A nanobody against a DUF1937 family protein from Paracoccaceae

Target sequence: PERVAKHAAGLVYVSAPYLEKVQIRGAWRFERSVGCSTEASRERLRLAACGVTTVCPAVDMAEMAHARAALHREDEAPDPLDAAYWRAWSNPLLSAARLIAVPAIPGWDSCALVWRDLRFALTYNLPVHVYGGLE

Starting nanobody (VHH) sequence: EVQLVESGGGLVQAGGSLRLFCAASGFSLSNYIMAWLRQAPGKRREWVALINGDGKTDYADSVKDRFTISRDNAKNTVSLQMNSLKPEDTAIYFCARIGSSSGVLWGQGTQVTVSS

Structure prediction before any mutation:
């Protein structure tokens, strides 16, 4: 977190795993979604303690999926596993970011949306901090 | 000085193979995400392959199953094995390092030309 704070010059986008971790055989699991949101929120809290403002689509997706389940609005809300929808939904957040942080959450390197965020950073020369990296 | 130097480019006939190398100096590549990108004349630069510090890889759909990115930590190199080459693969190929707060480090590029 301190390395991100040292180099942050604005909004930090936290790229954390979700879609692949919250399902068993294609079925979304509430308890896994809570776990993913919790892991990502802990990292966001560490960044906040260093004065860093973050957005994290994994947390937002989890909260919306939990609301969908609690309100029984499955027919009127996006499927929590719809990768194309969430990719489009998160684009404005990614475009506003000044740095992308990839926390060392297990499974990050098996998550298609995390790799999408890295490809975006590479294409547009956006600073990336992958936890465990040097410099 | 921190830099990346590509080599191994050249002229090859369609259907042929070529192996590109990227030598890193001034840092250890094992702790970074490394990438190959390419830029064809008149086109935007596009990513080709990525490899992270744990050896996991990702490929553009256009090269999947034909190209293989790999890393040799002992030699501090990343390579790109390119098989079944097509004229559409003609481009300048660049090696890149990401995962640093100082931004993306680029090599100078190496030309690959695939003749029909």
């Amino acid at each position: 977190p301190e390395r991100v704070a040292k180099h942050a010059a604005g909004l930090v986008y936290v790229s954390a795993p979700y879609l692949e971790k919250v399902q068993i055989r294609g079925a979304w699991r509430f308890e896994r979604s809570v776990g993913c949101s919790t892991e990502a929120s802990r990292e966001r809290l560490r960044l906040a303690a260093c004065g860093v403002t973050t957005v994290c689509p994994a947390v937002d997706m989890a909260e919306m999926a939990h609301a969908r389940a609690a309100l029984h609005r499955e027919d009127e809300a996006p499927d929590p596993l719809d990768a194309a929808y969430w990719r489009a939904w998160s684009n404005p957040l990614l475009s506003a970011a000044r740095l992308i942080a990839v926390p060392a959450i297990p499974g990050w390197d098996s998550c298609a949306l995390v790799w999408r965020d890295l490809r975006f950073a590479l294409t547009y020369n956006l600073p990336v901090h992958v936890y465990g990296g040097l410099e | 000085e921190v830099q990346l130097v590509e080599s191994g480019g050249g002229l090859v006939q369609a259907g042929g193979s070529l192996r590109l190398f990227c030598a890193a100096s001034g840092f250890s590549l094992s702790n970074y995400i490394m990438a190959w990108l390419r830029q064809a004349p008149g086109k935007r630069r596009e990513w080709v392959a990525l490899i992270n510090g744990d050896g996991k890889t990702d490929y553009a759909d256009s090269v999947k199953d034909r190209f293989t990115i790999s890393r040799d930590n002992a030699k501090n190199t990343v390579s790109l094995q390119m098989n079944s080459l097509k004229p559409e693969d003609t481009a300048i190929y660049f090696c890149a390092r990401i995962g640093s707060s100082s931004g993306v480090l680029w090599g100078q590029g190496t030309q690959v030309t695939v003749s029909s």

Residues are numbered sequentially along each chain, with no antibody numbering scheme. All structures and outcomes here come from computational prediction, and real binding may differ.

The site centres on a helical stretch of the target that exposes W115, L118, R119 and L122. On one side is a loop carrying W108, D109 and S110, and on the other a strand running from V128 to Y131, which leads into a tail ending in L134 and E135. The target's N-terminal region lies nearby.

In the starting model, the nanobody's CDR2 covers target W115 and the adjoining loop, while framework residues L37 and W47 rest against target L122 and R119. CDR1 reaches target W108, L118 and L134, and CDR3 forms a main-chain hydrogen bond with the strand. Each mutant carries one mutation in the nanobody and is compared with the parent, meaning the best design up to that point.

1. Y32F, in CDR1, reduces predicted binding. In the parent, Y32 lies against L134 in the target's tail. Phenylalanine keeps the ring and should suit a leucine neighbour, yet the mutant cannot be placed on the target with confidence. The missing hydroxyl may matter to the solvation or shape of CDR1, but the contacts do not explain the loss. Tyrosine stays.

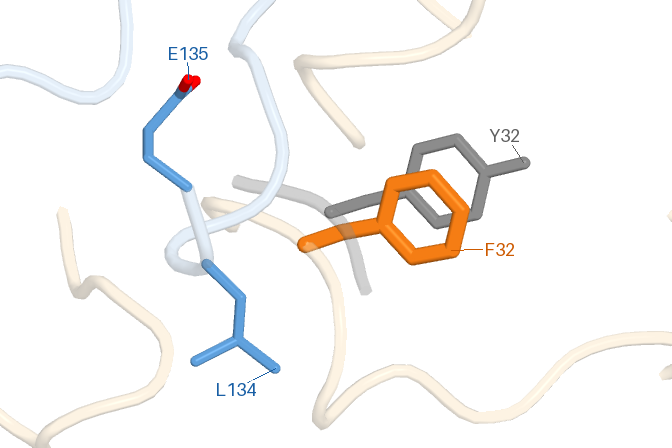
Y32F near target L134 and E135, with the old side chain in gray, the new one in orange and the target's residues in blue. Here and below, any dashes link polar atoms that lie close in one sampled model; a bond that most other predictions lack is treated as absent in the text.

2. G99R, in CDR3, is predicted to destabilize the complex severely. G99 only grazes V128 and V130 of the target strand, and with arginine there is no reliable model of the complex. A long, charged side chain is probably hard to fit where the loop passes close to these nonpolar residues, and the loop may also depend on glycine's backbone freedom. The mutation is dropped.

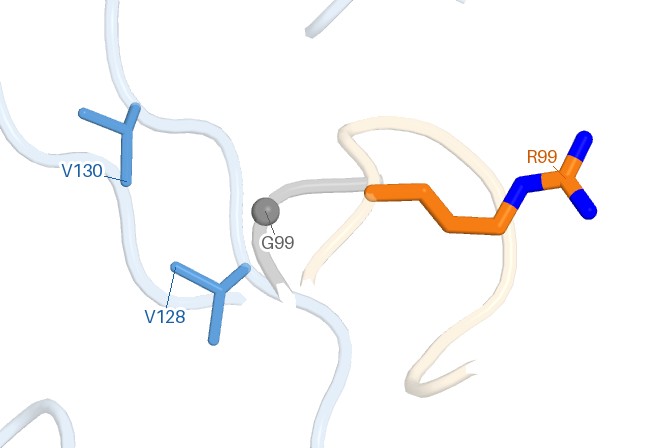
G99R beside target V128 and V130.

3. S102K, also in CDR3, leaves predicted binding essentially unchanged. Neither serine nor lysine makes a persistent contact with the target, so the added charge finds no steady partner. Elsewhere, nanobody I98 meets target V128 and nanobody S101 hydrogen-bonds to target R3, while nanobody I33 loses its contact with target L118. These rearrangements bring no net advantage, and the parent is kept.

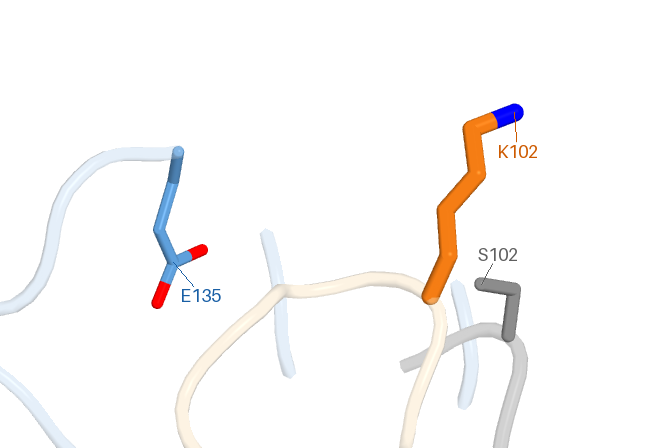
S102K with target E135.

4. D54R, in CDR2, improves predicted binding. The parent holds D54 close to target D109, putting like charges side by side. Arginine lies against D109 and forms a salt bridge with it, so the likely explanation is that a repulsion has become an attraction. Contacts also appear farther away: nanobody A35 meets target L122, nanobody G99 forms a main-chain hydrogen bond with target V130, and nanobody W106 hydrogen-bonds to target N125. The whole binding face may be settling more closely. This mutant becomes the parent.

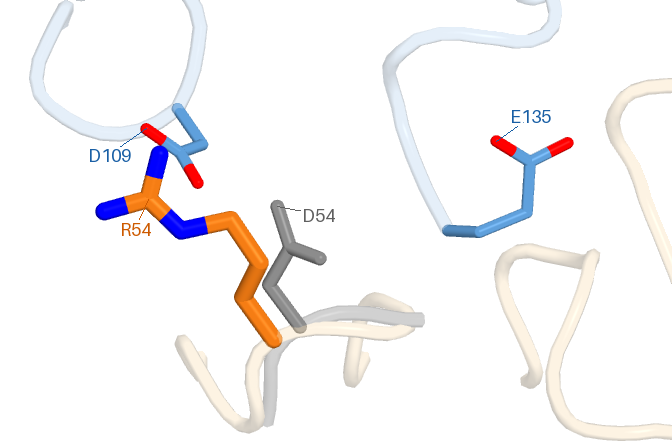
D54R with target D109 and E135.

5. N31H, in CDR1, is neutral for predicted binding. N31 touched target L134 in the starting model, but it has no consistent partner in the current parent. Histidine just brushes target G132 and G133. Glycines offer a ring little surface to bury, which may be why the extra reach achieves nothing. Asparagine is retained.

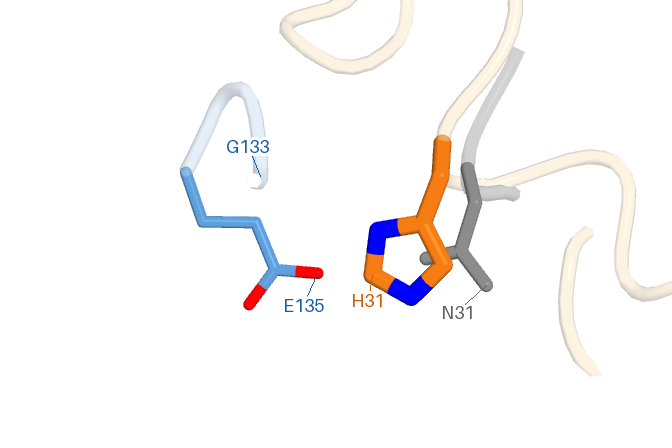
N31H near target G133 and E135.

6. G53S, in CDR2, gives a predicted loss. G53 has no lasting contact with the target, whereas the serine hydrogen-bonds to target D109. However, the neighbouring nanobody residue N52 trades its own hydrogen bond to the D109 side chain for one to the D109 backbone, and nanobody I33 and A35 lose their contacts with target L118 and L122. The new polar contact seems to come at the expense of nonpolar packing along the helix, perhaps because serine alters the CDR2 turn. Glycine stays.

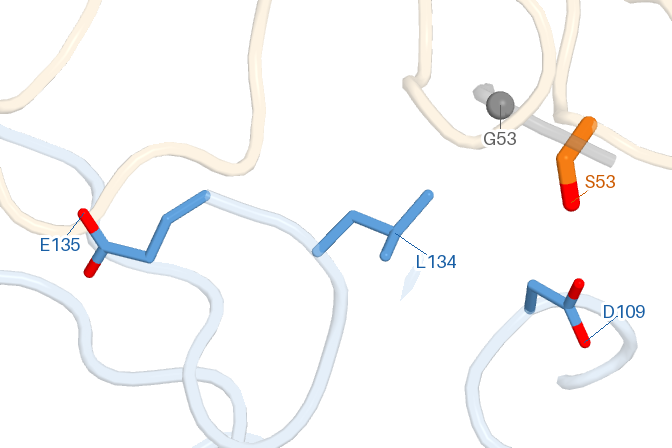
G53S with target D109, L134 and E135.

7. G103P, in CDR3, sharply reduces predicted binding. The glycine makes only glancing contact with target P127, just ahead of the strand, and the proline mutant has no dependable bound position. Proline adds bulk and restricts the backbone, so the loop probably needs either the small size or the flexibility of glycine here. The parent is kept.

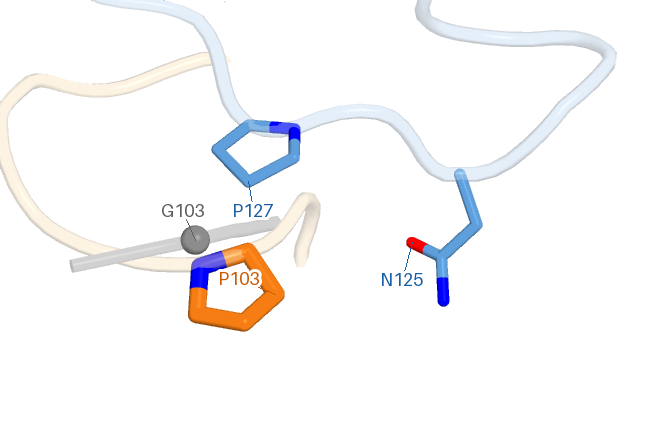
G103P near target N125 and P127.

8. S30A, in CDR1, makes no appreciable difference to predicted binding. Neither residue has a stable contact with the target. The position appears to lie outside the interface, where removing a hydroxyl costs little and earns little. The mutation is not carried forward.

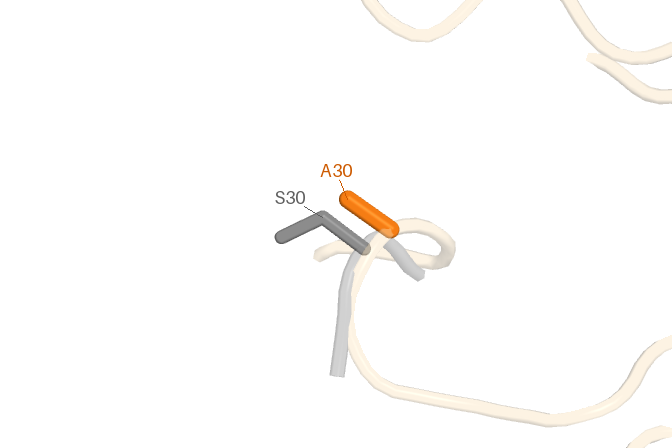
S30A, with no target residue close enough to be drawn.

9. S100N, in CDR3, is predicted to destabilize the complex. In the parent, the main chain of S100 hydrogen-bonds to the main chain of target V128. Asparagine loses that bond and only skims target R3, V128 and V130. Nanobody V104 gains contact with target L122, but over in CDR2, K56 no longer lies against target D109 or hydrogen-bonds to target S110. Although the serine interacts through its backbone, its small size may be what lets that backbone approach the strand. Serine stays.

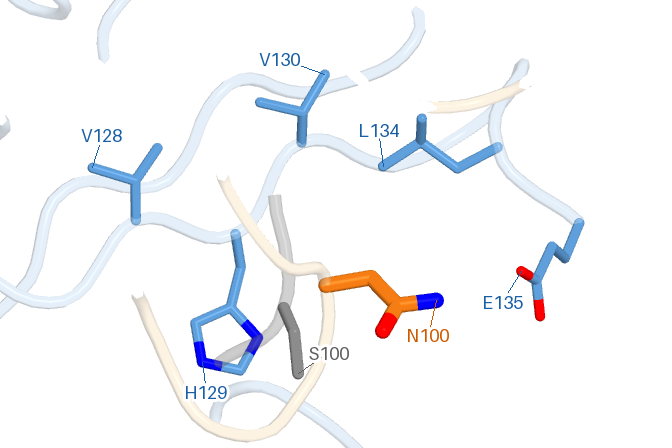
S100N with target V128, H129, V130, L134 and E135.

10. I33M, in CDR1, brings a large predicted gain. Isoleucine sits against target W108 and L118. Methionine keeps L118, gives up W108 and reaches D109 and W115, and the nanobody shifts its position on the target. Nanobody N52 now lies against target D109 and hydrogen-bonds to its backbone instead of its side chain, as well as to target S110. Nanobody A35 and L50 lose contact with target L122.

A longer, unbranched and flexible side chain plausibly fits the surface between W115 and L118 better than a β-branched one. Because the whole pose moves, the gain may also come from the new seating of the other loops. This mutant becomes the parent.

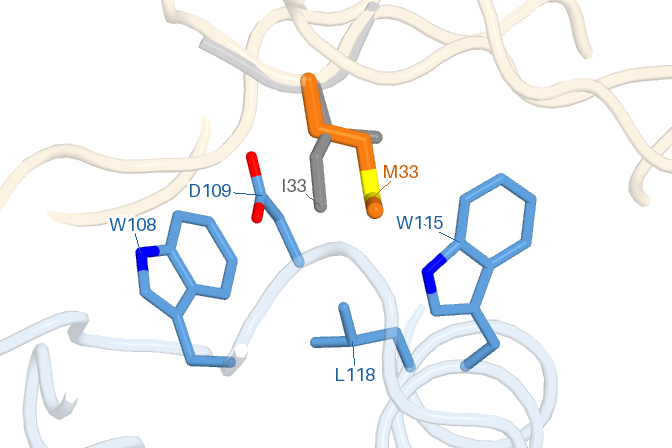
I33M with target W108, D109, W115 and L118, the old binder being laid onto the new pose.

11. K56Y, in CDR2, is predicted to destabilize the complex greatly. In the current parent, K56 runs along target W115 and hydrogen-bonds to the backbone of target S110. With tyrosine, the prediction does not settle on a trustworthy complex. A broad, rigid ring may not fit the space beside W115 that the slender lysine occupies, though there are no mutant contacts to confirm this. Lysine is retained.

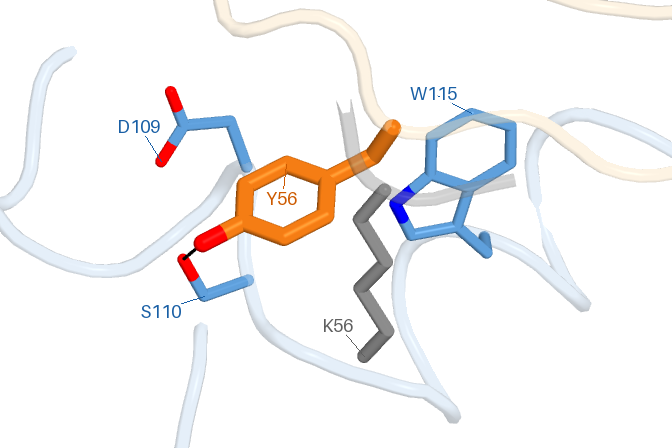
K56Y with target D109, S110 and W115.

12. D58E, in CDR2, improves predicted binding. The aspartate already touches target W115 and forms a salt bridge with target R119. Glutamate preserves both interactions and also lies against the R119 side chain. The charge is the same, so the benefit probably comes from the extra methylene, which adds contact surface and may let the ion pair adopt a more relaxed geometry. This mutant becomes the parent.

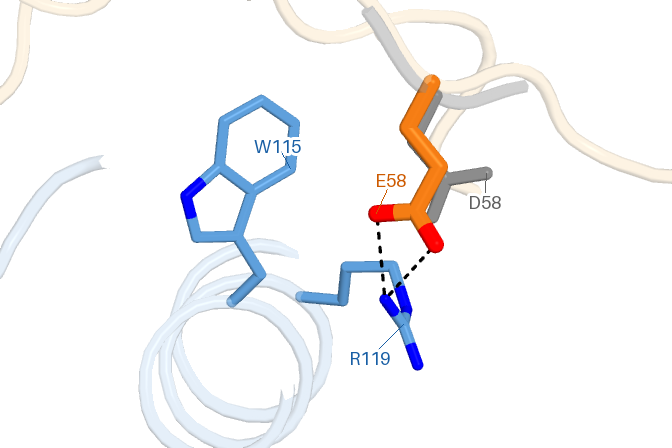
D58E with target W115 and R119.

13. S102N, in CDR3, leaves predicted binding about where it was. In this parent, S102 hydrogen-bonds to target R3 and E135. Asparagine keeps a hydrogen bond to R3 and rests against that residue, but loses the bond to E135, apparently an even exchange. Together with the neutral lysine mutant in the earlier parent, this suggests that the position accepts a range of polar side chains. Serine stays.

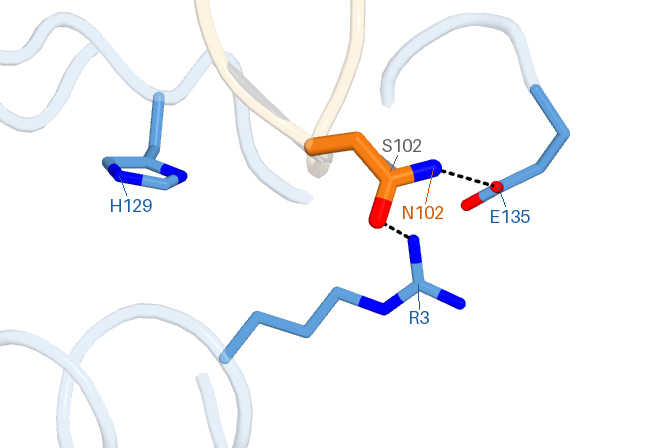
S102N with target R3, H129 and E135.

14. G103N, in CDR3, causes a large predicted loss. The glycine now passes lightly over target V128 and H129, and asparagine makes similarly faint contact with these and with target P127. The visible damage is elsewhere: nanobody R45 loses its hydrogen bond to the backbone of target L122, and nanobody G99 loses its main-chain bond to target L134. Since proline also fares badly here, the likely reading is that the loop needs glycine's size or backbone angles to keep the surrounding contacts aligned. The mutation is dropped.

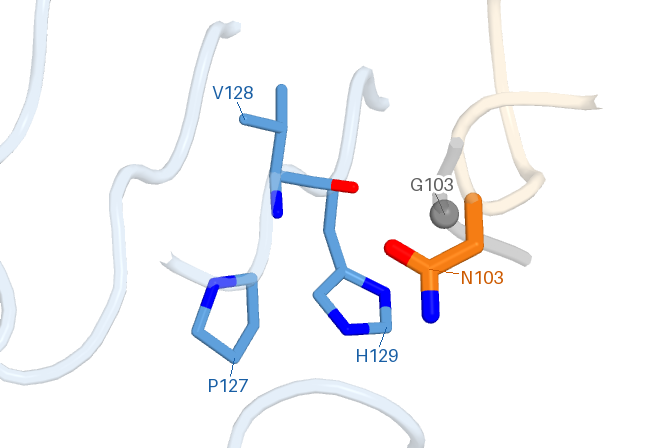
G103N beside target P127, V128 and H129.

15. K56L, in CDR2, has no clear effect on predicted binding. Leucine cannot make the lysine's hydrogen bond to the backbone of target S110, but it keeps the contact with target W115 and also nestles against S110. Neither the charge nor that hydrogen bond therefore seems essential. Since leucine is tolerated and tyrosine is not, shape is the more likely constraint. The parent is kept.

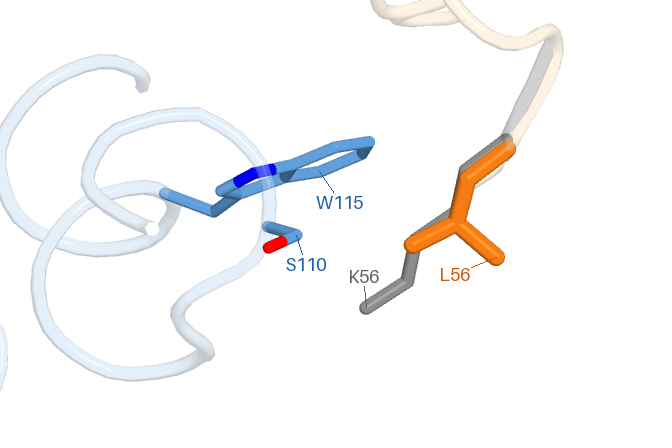
K56L with target S110 and W115.

The best design carries I33M, D54R and D58E. Its predicted binding is greatly improved over that of the starting nanobody, and its interface is modelled with confidence.

Final nanobody sequence: EVQLVESGGGLVQAGGSLRLFCAASGFSLSNYMMAWLRQAPGKRREWVALINGRGKTEYADSVKDRFTISRDNAKNTVSLQMNSLKPEDTAIYFCARIGSSSGVLWGQGTQVTVSS

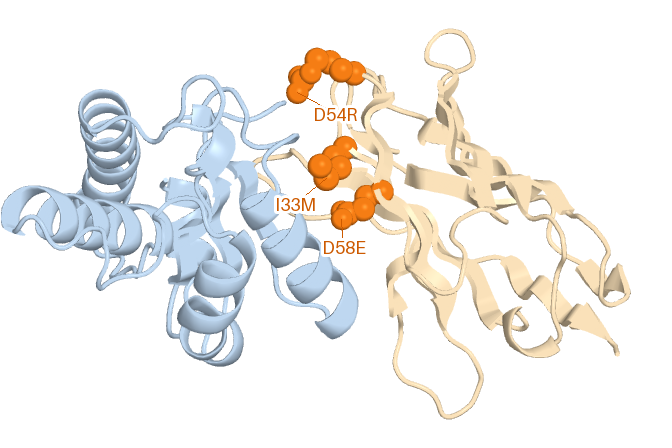
The whole final complex, with the target in pale blue, the nanobody in pale orange and the side chains that differ from the start as orange spheres.

Against this target, the predictions favor a nonpolar core over the helix. At nanobody position 33 they prefer flexible methionine to isoleucine, reaching target W115 and L118. Nanobody W47 and L50 cover target R119, with L50 also on W115, while nanobody L37, I98, V104 and W106 gather around target L122. Framework residues R44 and R45 extend the interface to target Y124 and N125. These supporting residues are not mutated in the run, so their roles rest on the modelled contacts alone.

Around that core, the predictions favor complementary charges in CDR2: arginine at 54 opposite target D109, and glutamate rather than the shorter aspartate at 58 opposite target R119. Nanobody N52 holds the backbone of target D109, and glycine does better than serine next to it at 53. Position 56 accepts an aliphatic chain, either lysine or leucine, alongside target W115.

In CDR3, the predictions favor small residues that let the main chain bond to the target's strand and tail. In the final model, nanobody G99 pairs with target L134, and nanobody S100 and S101 with target V130, while G103 probably allows the loop its shape. In CDR1, Y32 is best left against target L134. Positions 30, 31 and 102 tolerate the substitutions tried but gain nothing from them. The things to avoid are an acidic side chain facing target D109, a bulky ring at 56, removal of the hydroxyl at 32, and larger residues at 53, 99, 100 or 103, even when they offer a new hydrogen bond.